# Nanobody substitutions at the surface of a bacterial N-acetyltransferase

The target is bacterial UDP-2-acetamido-3-amino-2,3-dideoxy-D-glucuronate N-acetyltransferase.

Target sequence: MTDRFPNVRVHPTALIEEGVSIGAGTSIWDNVHVRGPETSIGRDCIVGEKSCIAYGVSIADRVKINAFVYICNAVTIEEGVMISAGTIFTNDRFPRATTADLKSLRSSAPDETTLPTRVRRGSTLGAGCVVGCGFEIGQFAMVGMGSLITRSS

Starting nanobody, numbered sequentially along the chain: QLQLQESGPGLVKPSETLSLTCTVSGGSISSGLARWSWIRQPPGKGLEWIGHIFDDGVTIYNPSLENRVTISVDTSKNQFSLKLSSVTAADTAVYYCARWAADIKDFRVEYYRGQGTLVTVSS

Predicted structure:
């Protein structure tokens, strides 16, 4: 059996797609889904159970992601960030399911409405935060539980 | 209008350092949330992300390469660079610089990639 991620603990129920890089010392818990391509998770991270990490996500070292976290594409998470359980990231300010005529689904791929988010080093997002897009959360910021974050700190 | 252009030697000897510069025109490196990125494609293989830098100098690297990679930015020259040390034949690839960012005035995510430059590691 080829070891795709040397020195990384990957729970047997986790699904890690092609195009994902994961650094040594990281633990990926049960029922985590890490989508590729171009997603990278650094060293000594924890990704808690039932979390979903989209493609195009950049996660540095020593990041702790608790259970039930959704990280959409275009998010960057710097070292030492804590993302508490139930935190949800968004990358589309004006989401629509369909074209205006209701005849076709809109694409889920990044496009001109997709906005990036940067979570700076050492910050903490409290449980159940909803993180808007197109801004950054400042270094060492402490964001309270259940916050709706729509502007840079 | 934003354009990225890779430059640097196309041939590097084994054990030496690969060094490339990306020159950005039609836009500024200092603009916000951009990830100024290096990616590569070895012959016959898929794209491999190397790392990125923000305009304030903060870097994130592919863990498989991090011990050999340095990415730096010079905002005064509107350039960012890649150094990859201790190269082997496995580092032969087409290297691209790229930008992933929102234009805050336009609320759009823009992904720009240079044309790429082949770097061959050979005696």
């Amino acid at each position: 059996m080829t070891d795709r991620f040397p020195n990384v603990r990957v729970h047997p129920t986790a699904l890690i797609e092609e195009g994902v890089s994961i650094g040594a010392g990281t633990s990926i818990w049960d029922n985590v889904h890490v989508r590729g391509p171009e997603t990278s998770i650094g060293r000594d991270c924890i990704v808690g159970e039932k979390s979903c990490i989209a493609y195009g996500v950049s996660i540095a070292d020593r990041v702790k992601i608790n259970a039930f976290v959704y990280i959409c594409n275009a998010v960057t998470i710097e070292e030492g960030v804590m993302i508490s359980a139930g935190t949800i990231f968004t990358n589309d300010r004006f989401p629509r399911a369909t074209t205006a005529d209701l005849k076709s689904l809109r694409s889920s791929a990044p496009d001109e409405t997709t906005l990036p988010t940067r979570v700076r080093r050492g910050s903490t997002l409290g449980a159940g935060c909803v993180v808007g897009c197109g801004f950054e959360i400042g270094q060492f910021a402490m964001v309270g539980m259940g916050s709706l974050i729509t502007r840079s700190s | 209008q934003l354009q990225l252009q890779e430059s640097g030697p196309g041939l590097v000897k084994p054990s030496e350092t690969l060094s490339l510069t990306c020159t950005v025109s039609g836009g500024s490196i200092s603009s916000g949330l951009a990830r100024w990125s290096w990616i590569r494609q070895p012959p016959g293989k898929g794209l491999e992300w190397i790392g990125h830098i923000f305009d304030d100098g903060v870097t994130i690297y592919n863990p498989s390469l991090e011990n050999r990679v340095t990415i730096s930015v010079d905002t005064s020259k509107n350039q960012f660079s890649l150094k990859l040390s201790s190269v082997t034949a496995a580092d032969t690839a087409v290297y691209y610089c790229a930008r992933w960012a929102a234009d805050i005035k336009d609320f759009r995510v823009e992904y720009y990639r240079g044309q790429g430059t082949l770097v061959t590691v050979s005696s």

All structures and changes in binding are computed predictions, not measurements.

## 1. Design with p.Ile60Thr and p.Arg108Lys

In the starting nanobody, Ile60 of CDR2 rests against target Ala60, while Arg108 of CDR3 has no lasting target contact. The substitutions are predicted to diminish binding. No reliable bound structure emerges, but the smaller, more polar threonine may cover Ala60 less well. The starting nanobody remains the current lead.

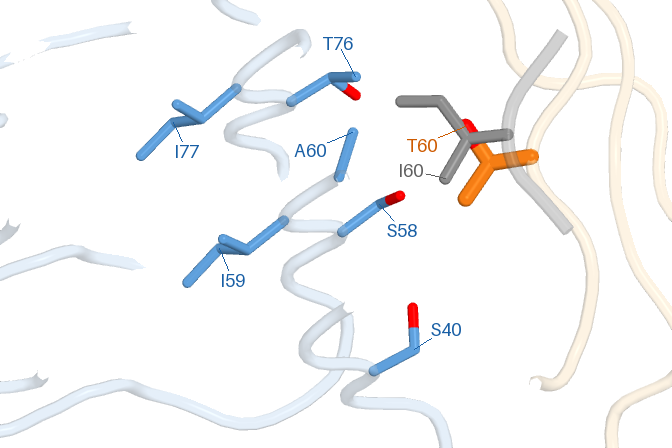
The p.Ile60Thr site near target Ser58 and Ala60, with the old side chain gray, the new one orange and target residues blue. Dashes in these pictures mark polar contacts in a single prediction; the discussion ignores those that don't recur across predictions.

## 2. Design with p.Phe54Leu, p.Asp56Glu and p.Ile60Met

In CDR2, Phe54 lies against target Thr76 and Arg118, Asp56 forms salt bridges with target Arg118 and Arg120, and Ile60 meets target Ala60. The modelled interaction gets much weaker. The new contacts are uncertain. Each substitution preserves charge or hydrophobicity, which suggests that shape matters, although this design cannot show where.

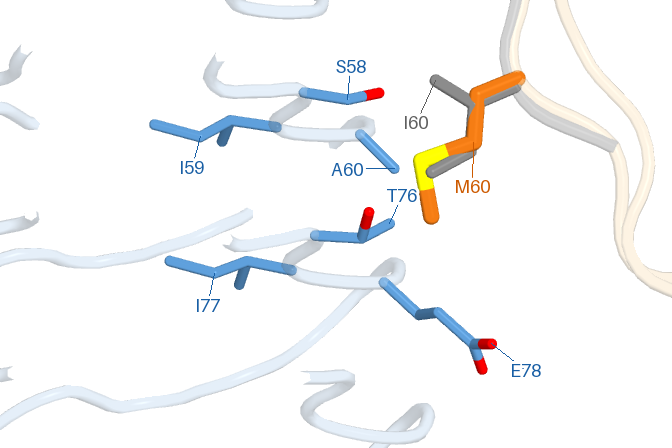
The p.Ile60Met site, overlaid on the earlier pose, near target Ser58, Ala60 and Glu78.

## 3. Design with p.Ile60Met

Only binder Ile60, the partner of target Ala60, changes here. This is expected to reduce affinity sharply. Methionine cannot be placed with confidence. Hydrophobicity alone appears insufficient, and a long, flexible chain may fit less well than compact, branched isoleucine.

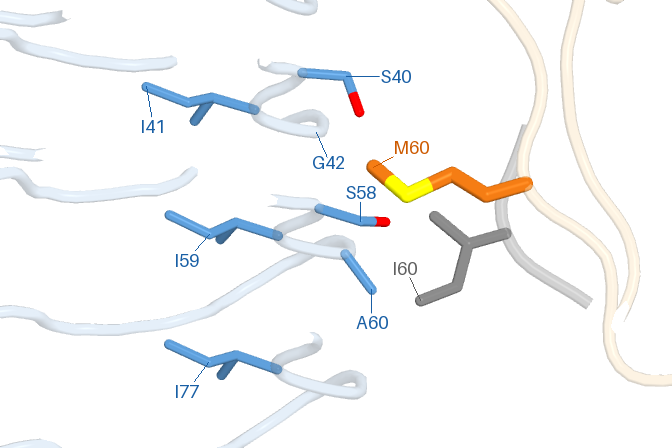
The p.Ile60Met site among target Ser40, Ser58 and Ala60.

## 4. Design with p.His52Thr

His52 of CDR2 sits against target Ser58 and hydrogen bonds to it. Threonine is predicted to diminish binding greatly, and the bound arrangement becomes uncertain. It can also form hydrogen bonds, but is probably too short to replace the imidazole ring. The current lead is still the starting nanobody.

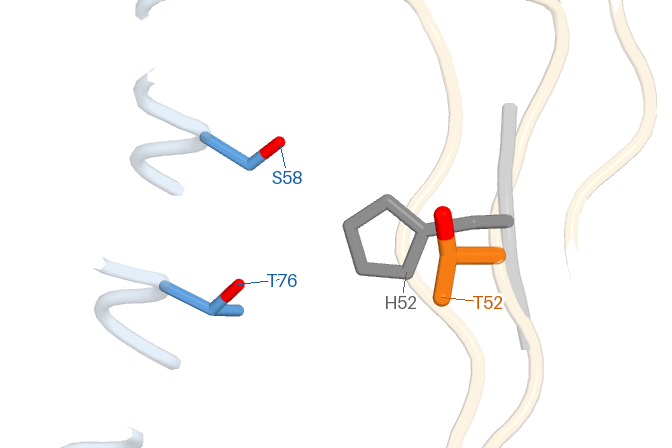
The p.His52Thr site beside target Ser58 and Thr76.

## 5. Design with p.Asp55Tyr, p.Asp106Pro and p.Val109Ile

Asp55 in CDR2 and Asp106 and Val109 in CDR3 all lack persistent target contacts. Together, the substitutions are predicted to boost binding, and this design becomes the current lead. The new residues make no consistent contact either, so contacts do not explain the gain. Reduced negative charge or altered loop conformation might contribute.

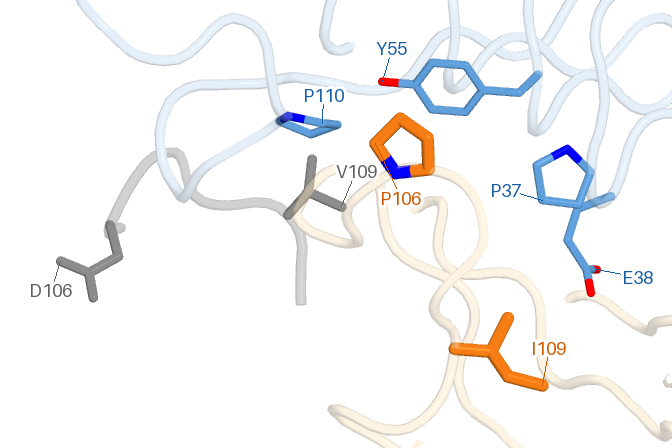
The p.Val109Ile and p.Asp106Pro sites, with the old binder overlaid on the new pose, near target Glu38, Tyr55 and Pro110.

## 6. Design with p.Phe54Leu

The ring of binder Phe54 lies against target Thr76 and Arg118. With leucine, the modelled interaction gets much weaker. No dependable pose results. A flat aromatic face probably suits the threonine and arginine side chains in a way that smaller, aliphatic leucine cannot match.

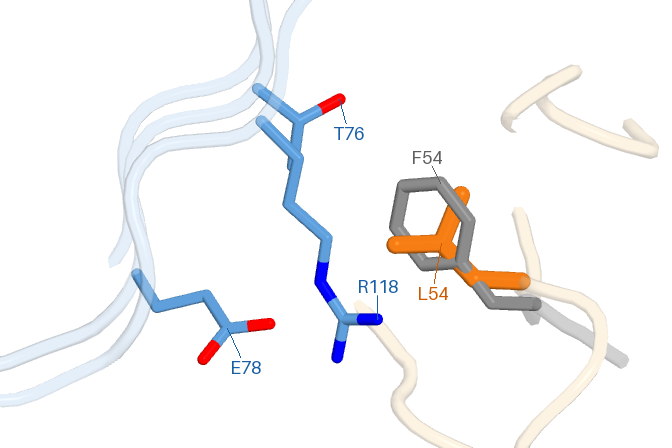
The p.Phe54Leu site with target Thr76, Glu78 and Arg118.

## 7. Design with p.Phe54Glu, p.Ala102Trp and p.Phe107Tyr

Binder Phe54 contacts target Thr76 and Arg118. In CDR3, Ala102 grazes target Asn73, Ala74, Pro110 and Thr114, while Phe107 has no regular partner. The combination is expected to reduce affinity substantially, and its contacts cannot be assigned. Losing the ring at binder position 54 may be enough, though bulky tryptophan could also crowd the target loops.

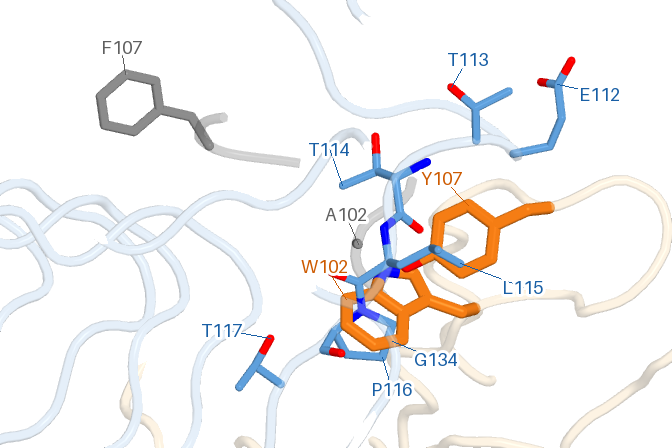
The p.Ala102Trp and p.Phe107Tyr sites, overlaid on the earlier pose, with target Thr114, Leu115 and Pro116.

## 8. Design with p.Phe54Ile, p.Ile60Val and p.Ile104Val

Binder Phe54 covers target Thr76 and Arg118, binder Ile60 meets target Ala60, and Ile104 of CDR3 brushes target Tyr55. These substitutions are predicted to diminish binding severely. The complex is not reliably modelled. All three side chains shrink, so lost packing is plausible, but their effects cannot be separated.

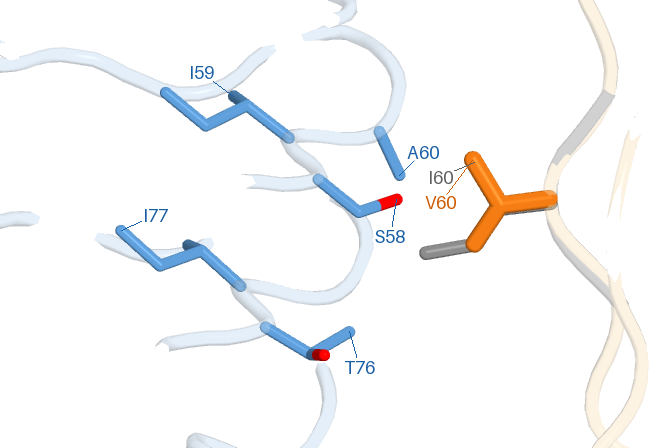
The p.Ile60Val site, overlaid on the earlier pose, near target Ser58, Ala60 and Thr76.

## 9. Design with p.Ile60Asp

Binder Ile60 offers a nonpolar surface to target Ala60. Aspartate makes the modelled interaction much weaker. Its position is uncertain, but burying a charge against alanine is likely to be costly. Together with the earlier variants, this suggests that the site needs both the shape and the hydrophobicity of isoleucine.

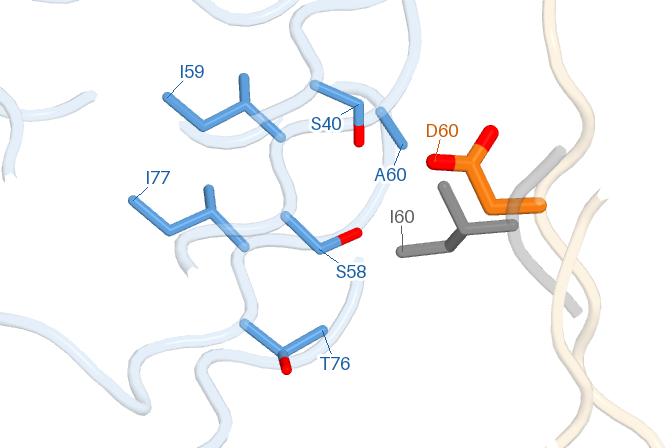
The p.Ile60Asp site beside target Ser58, Ile59 and Ala60.

## 10. Design with p.Pro106Tyr

Pro106 of CDR3 has no sustained target contact in the current lead. Tyrosine leaves predicted binding about the same and is not carried forward. It also finds no stable partner, which suggests that proline's rigidity is not essential here.

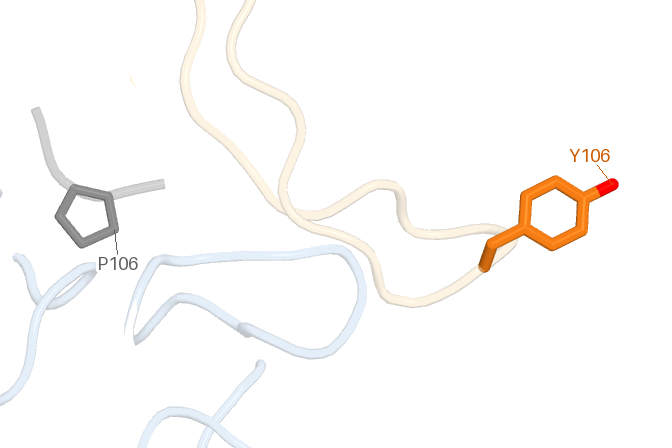
The p.Pro106Tyr site, with the old binder overlaid on the new pose and no target residue near enough to draw.

## 11. Design with p.Arg35Tyr

Arg35 of CDR1 hydrogen bonds to target Thr76 and to the backbone of target Gly56. The substitution is expected to reduce affinity greatly. No trustworthy pose is available, but a rigid phenol probably cannot reproduce the reach and hydrogen bond donors of arginine.

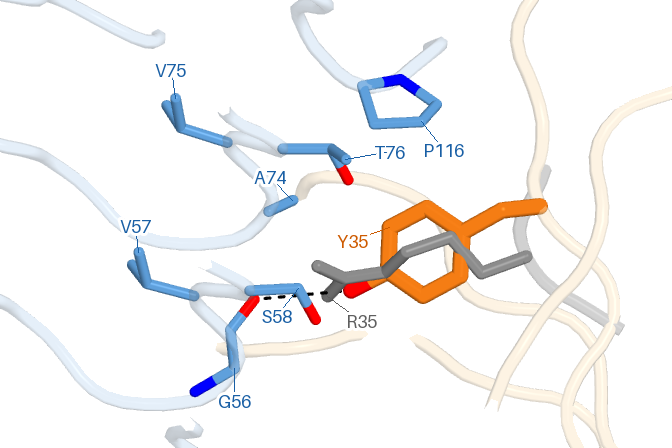
The p.Arg35Tyr site near target Gly56, Ala74 and Thr76.

## 12. Design with p.Leu33Val and p.Phe54Asn

Leu33 of CDR1 nestles against target Pro116, Gly134 and Phe135, and binder Phe54 against target Thr76 and Arg118. The modelled interaction gets far weaker, leaving the new contacts unresolved. Valine may fall short of the nonpolar patch and asparagine lacks an aromatic face, so either could be responsible. Design 5 remains the current lead.

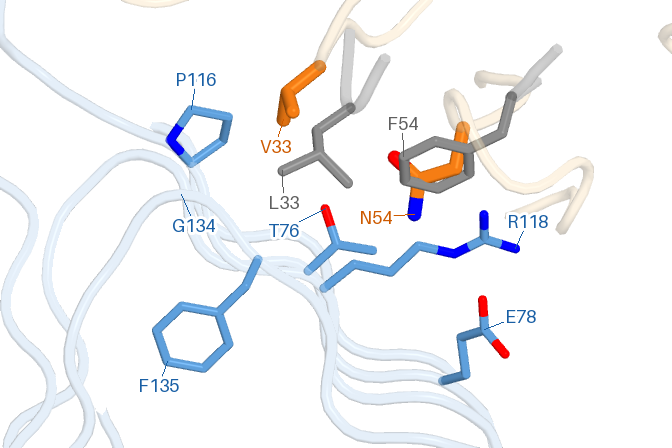
The p.Leu33Val and p.Phe54Asn sites, overlaid on the earlier pose, with target Thr76, Pro116, Arg118 and Phe135.

## 13. Design with p.Trp100Asn

In the current lead, Trp100 of CDR3 leans on target Glu38, Gly56 and Ala74. Asparagine is expected to enhance affinity, and this design becomes the current lead. Binder Asn100 hydrogen bonds to target Glu38. The carboxylate seems better served by a polar partner than by a large, mostly nonpolar ring.

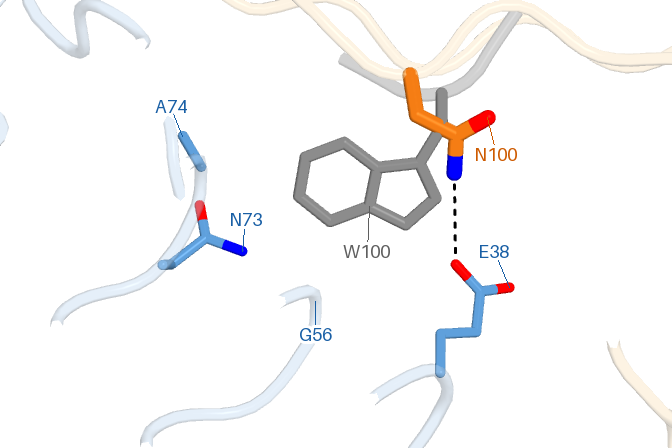
The p.Trp100Asn site with target Glu38, Gly56 and Ala74.

## 14. Design with p.Asn100Arg and p.Phe107Gly

Binder Asn100 hydrogen bonds to target Glu38, whereas binder Phe107 has no lasting contact. The pair is predicted to boost binding greatly, and both substitutions pass into the current lead.

Binder Arg100 lies against target Glu38 and forms a salt bridge with it, while binder Gly107 has no consistent partner. Binder Leu33, Trp49 and Pro63 gain packing with target Arg118, Glu38 and Ser21, respectively, and binder Arg35 loses its hydrogen bond to target Thr76. Charge pairing is a likely source of the gain, but glycine may also help by reshaping the loop.

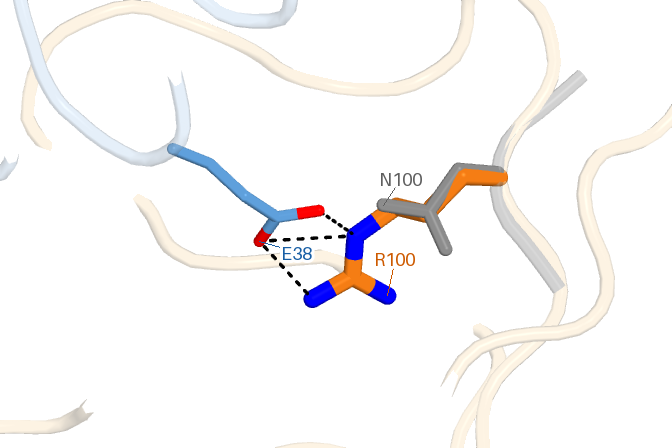
The p.Asn100Arg site next to target Glu38.

## 15. Design with p.Arg35Thr and p.Val58Glu

Binder Arg35 hydrogen bonds to the backbone of target Gly56, and Val58 of CDR2 skims target Glu78, Arg118 and Arg120. The substitutions are expected to reduce affinity sharply.

Binder Thr35 only grazes target Thr76. Binder Glu58 forms a salt bridge with target Arg121 but presses against the like charge of target Glu78. Among other shifts, binder His52 leaves target Ser58 for Thr76, and binder Leu33 loses target Arg118. Lost hydrogen bonds and repulsion probably outweigh the new salt bridge.

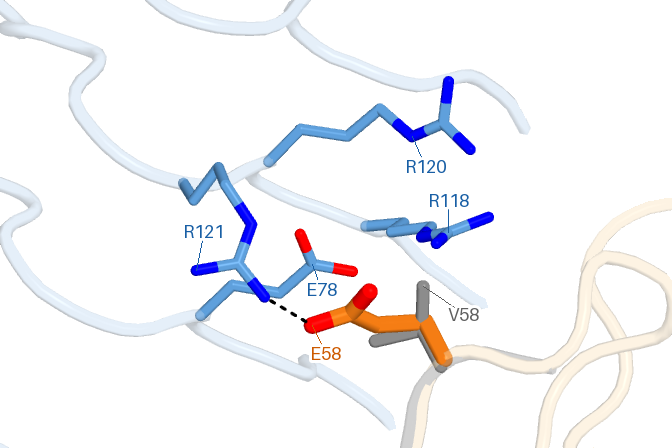
The p.Val58Glu site among target Glu78, Arg118, Arg120 and Arg121.

## 16. Design with p.Asp56Ser, p.Arg100Asn and p.Ile104Tyr

Binder Asp56 pairs with target Arg118 and Arg120, binder Arg100 pairs with target Glu38, and binder Ile104 rests on target Tyr55. The modelled interaction gets much weaker. The new side chains cannot be located reliably. Neutral serine and asparagine cannot keep the salt bridges, a plausible cause, although the larger tyrosine may add to the loss.

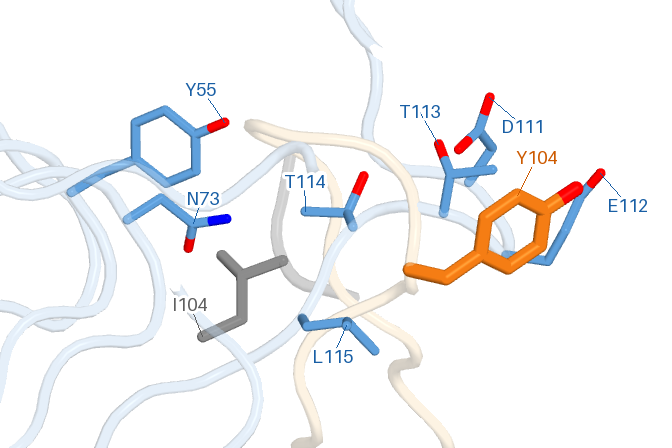
The p.Ile104Tyr site, overlaid on the earlier pose, near target Tyr55, Asn73 and Thr114.

## 17. Design with p.Ala101Arg, p.Asp103Glu and p.Ile104Val

In CDR3, Ala101 lightly contacts target Ala74 and Pro116, Asp103 brushes target Pro110, and Ile104 sits against target Tyr55. The combination is predicted to diminish binding greatly.

Binder Arg101 just reaches target Glu112, and binder Glu103 takes over the contact with target Tyr55 as Val104 disengages. Binder Arg100 trades its salt bridge with target Glu38 for a hydrogen bond to the target Gly56 backbone, and binder Ala102 loses target Leu115. This apparent rearrangement of CDR3 may cost more than is recovered elsewhere, including a restored hydrogen bond from binder Arg35 to target Thr76.

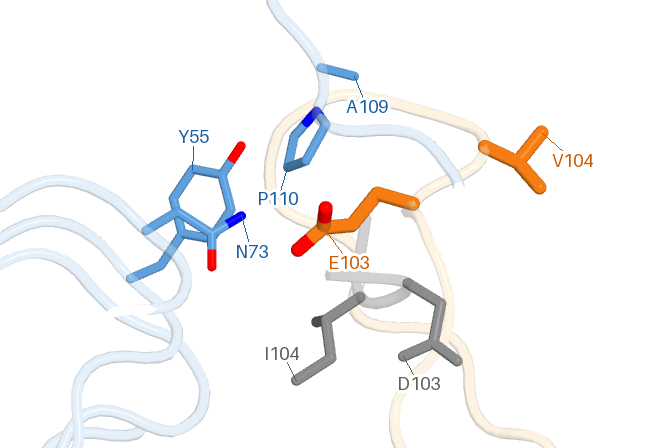
The p.Ile104Val and p.Asp103Glu sites, with the old binder overlaid on the new pose, near target Tyr55, Ala109 and Pro110.

## The best design and what the predictions favor

Design 14 ranks highest and is predicted to bind far more strongly than the starting nanobody. It carries p.Asp55Tyr, p.Trp100Arg, p.Asp106Pro, p.Phe107Gly and p.Val109Ile.

Final sequence: QLQLQESGPGLVKPSETLSLTCTVSGGSISSGLARWSWIRQPPGKGLEWIGHIFYDGVTIYNPSLENRVTISVDTSKNQFSLKLSSVTAADTAVYYCARRAADIKPGRIEYYRGQGTLVTVSS

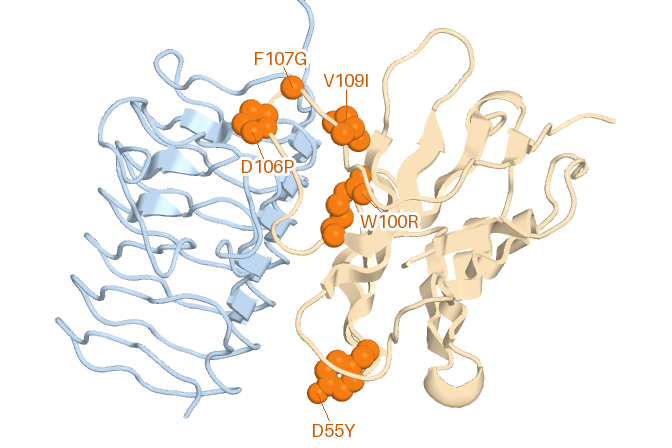
The final complex, with the target pale blue, the binder pale orange and side chains that differ from the start as orange spheres.

Along the target's strands and adjoining loops, the predictions favor a closely fitted CDR2: histidine at binder position 52 to hydrogen bond with target Ser58, an aromatic ring at 54 against target Thr76 and Arg118, and isoleucine at 60 against target Ala60. They also favor arginine at binder position 35 for the target Gly56 backbone, and a polar, preferably positive, side chain at 100 for target Glu38.

Support for binder Leu33 on the patch around target Phe135, binder Asp56 beside target Arg118 and Arg120, and binder Ile104 on target Tyr55 is less direct, because these change only in combination. Framework residues Trp49, Asn62, Pro63 and Glu66 of the binder also contact the target but are untested.

The predictions argue against removing the ring at binder position 54, shortening the side chain at 52, or placing a longer or charged one at 60. More tentatively, they disfavor an acid beside target Glu78 and added bulk at binder positions 101 and 102.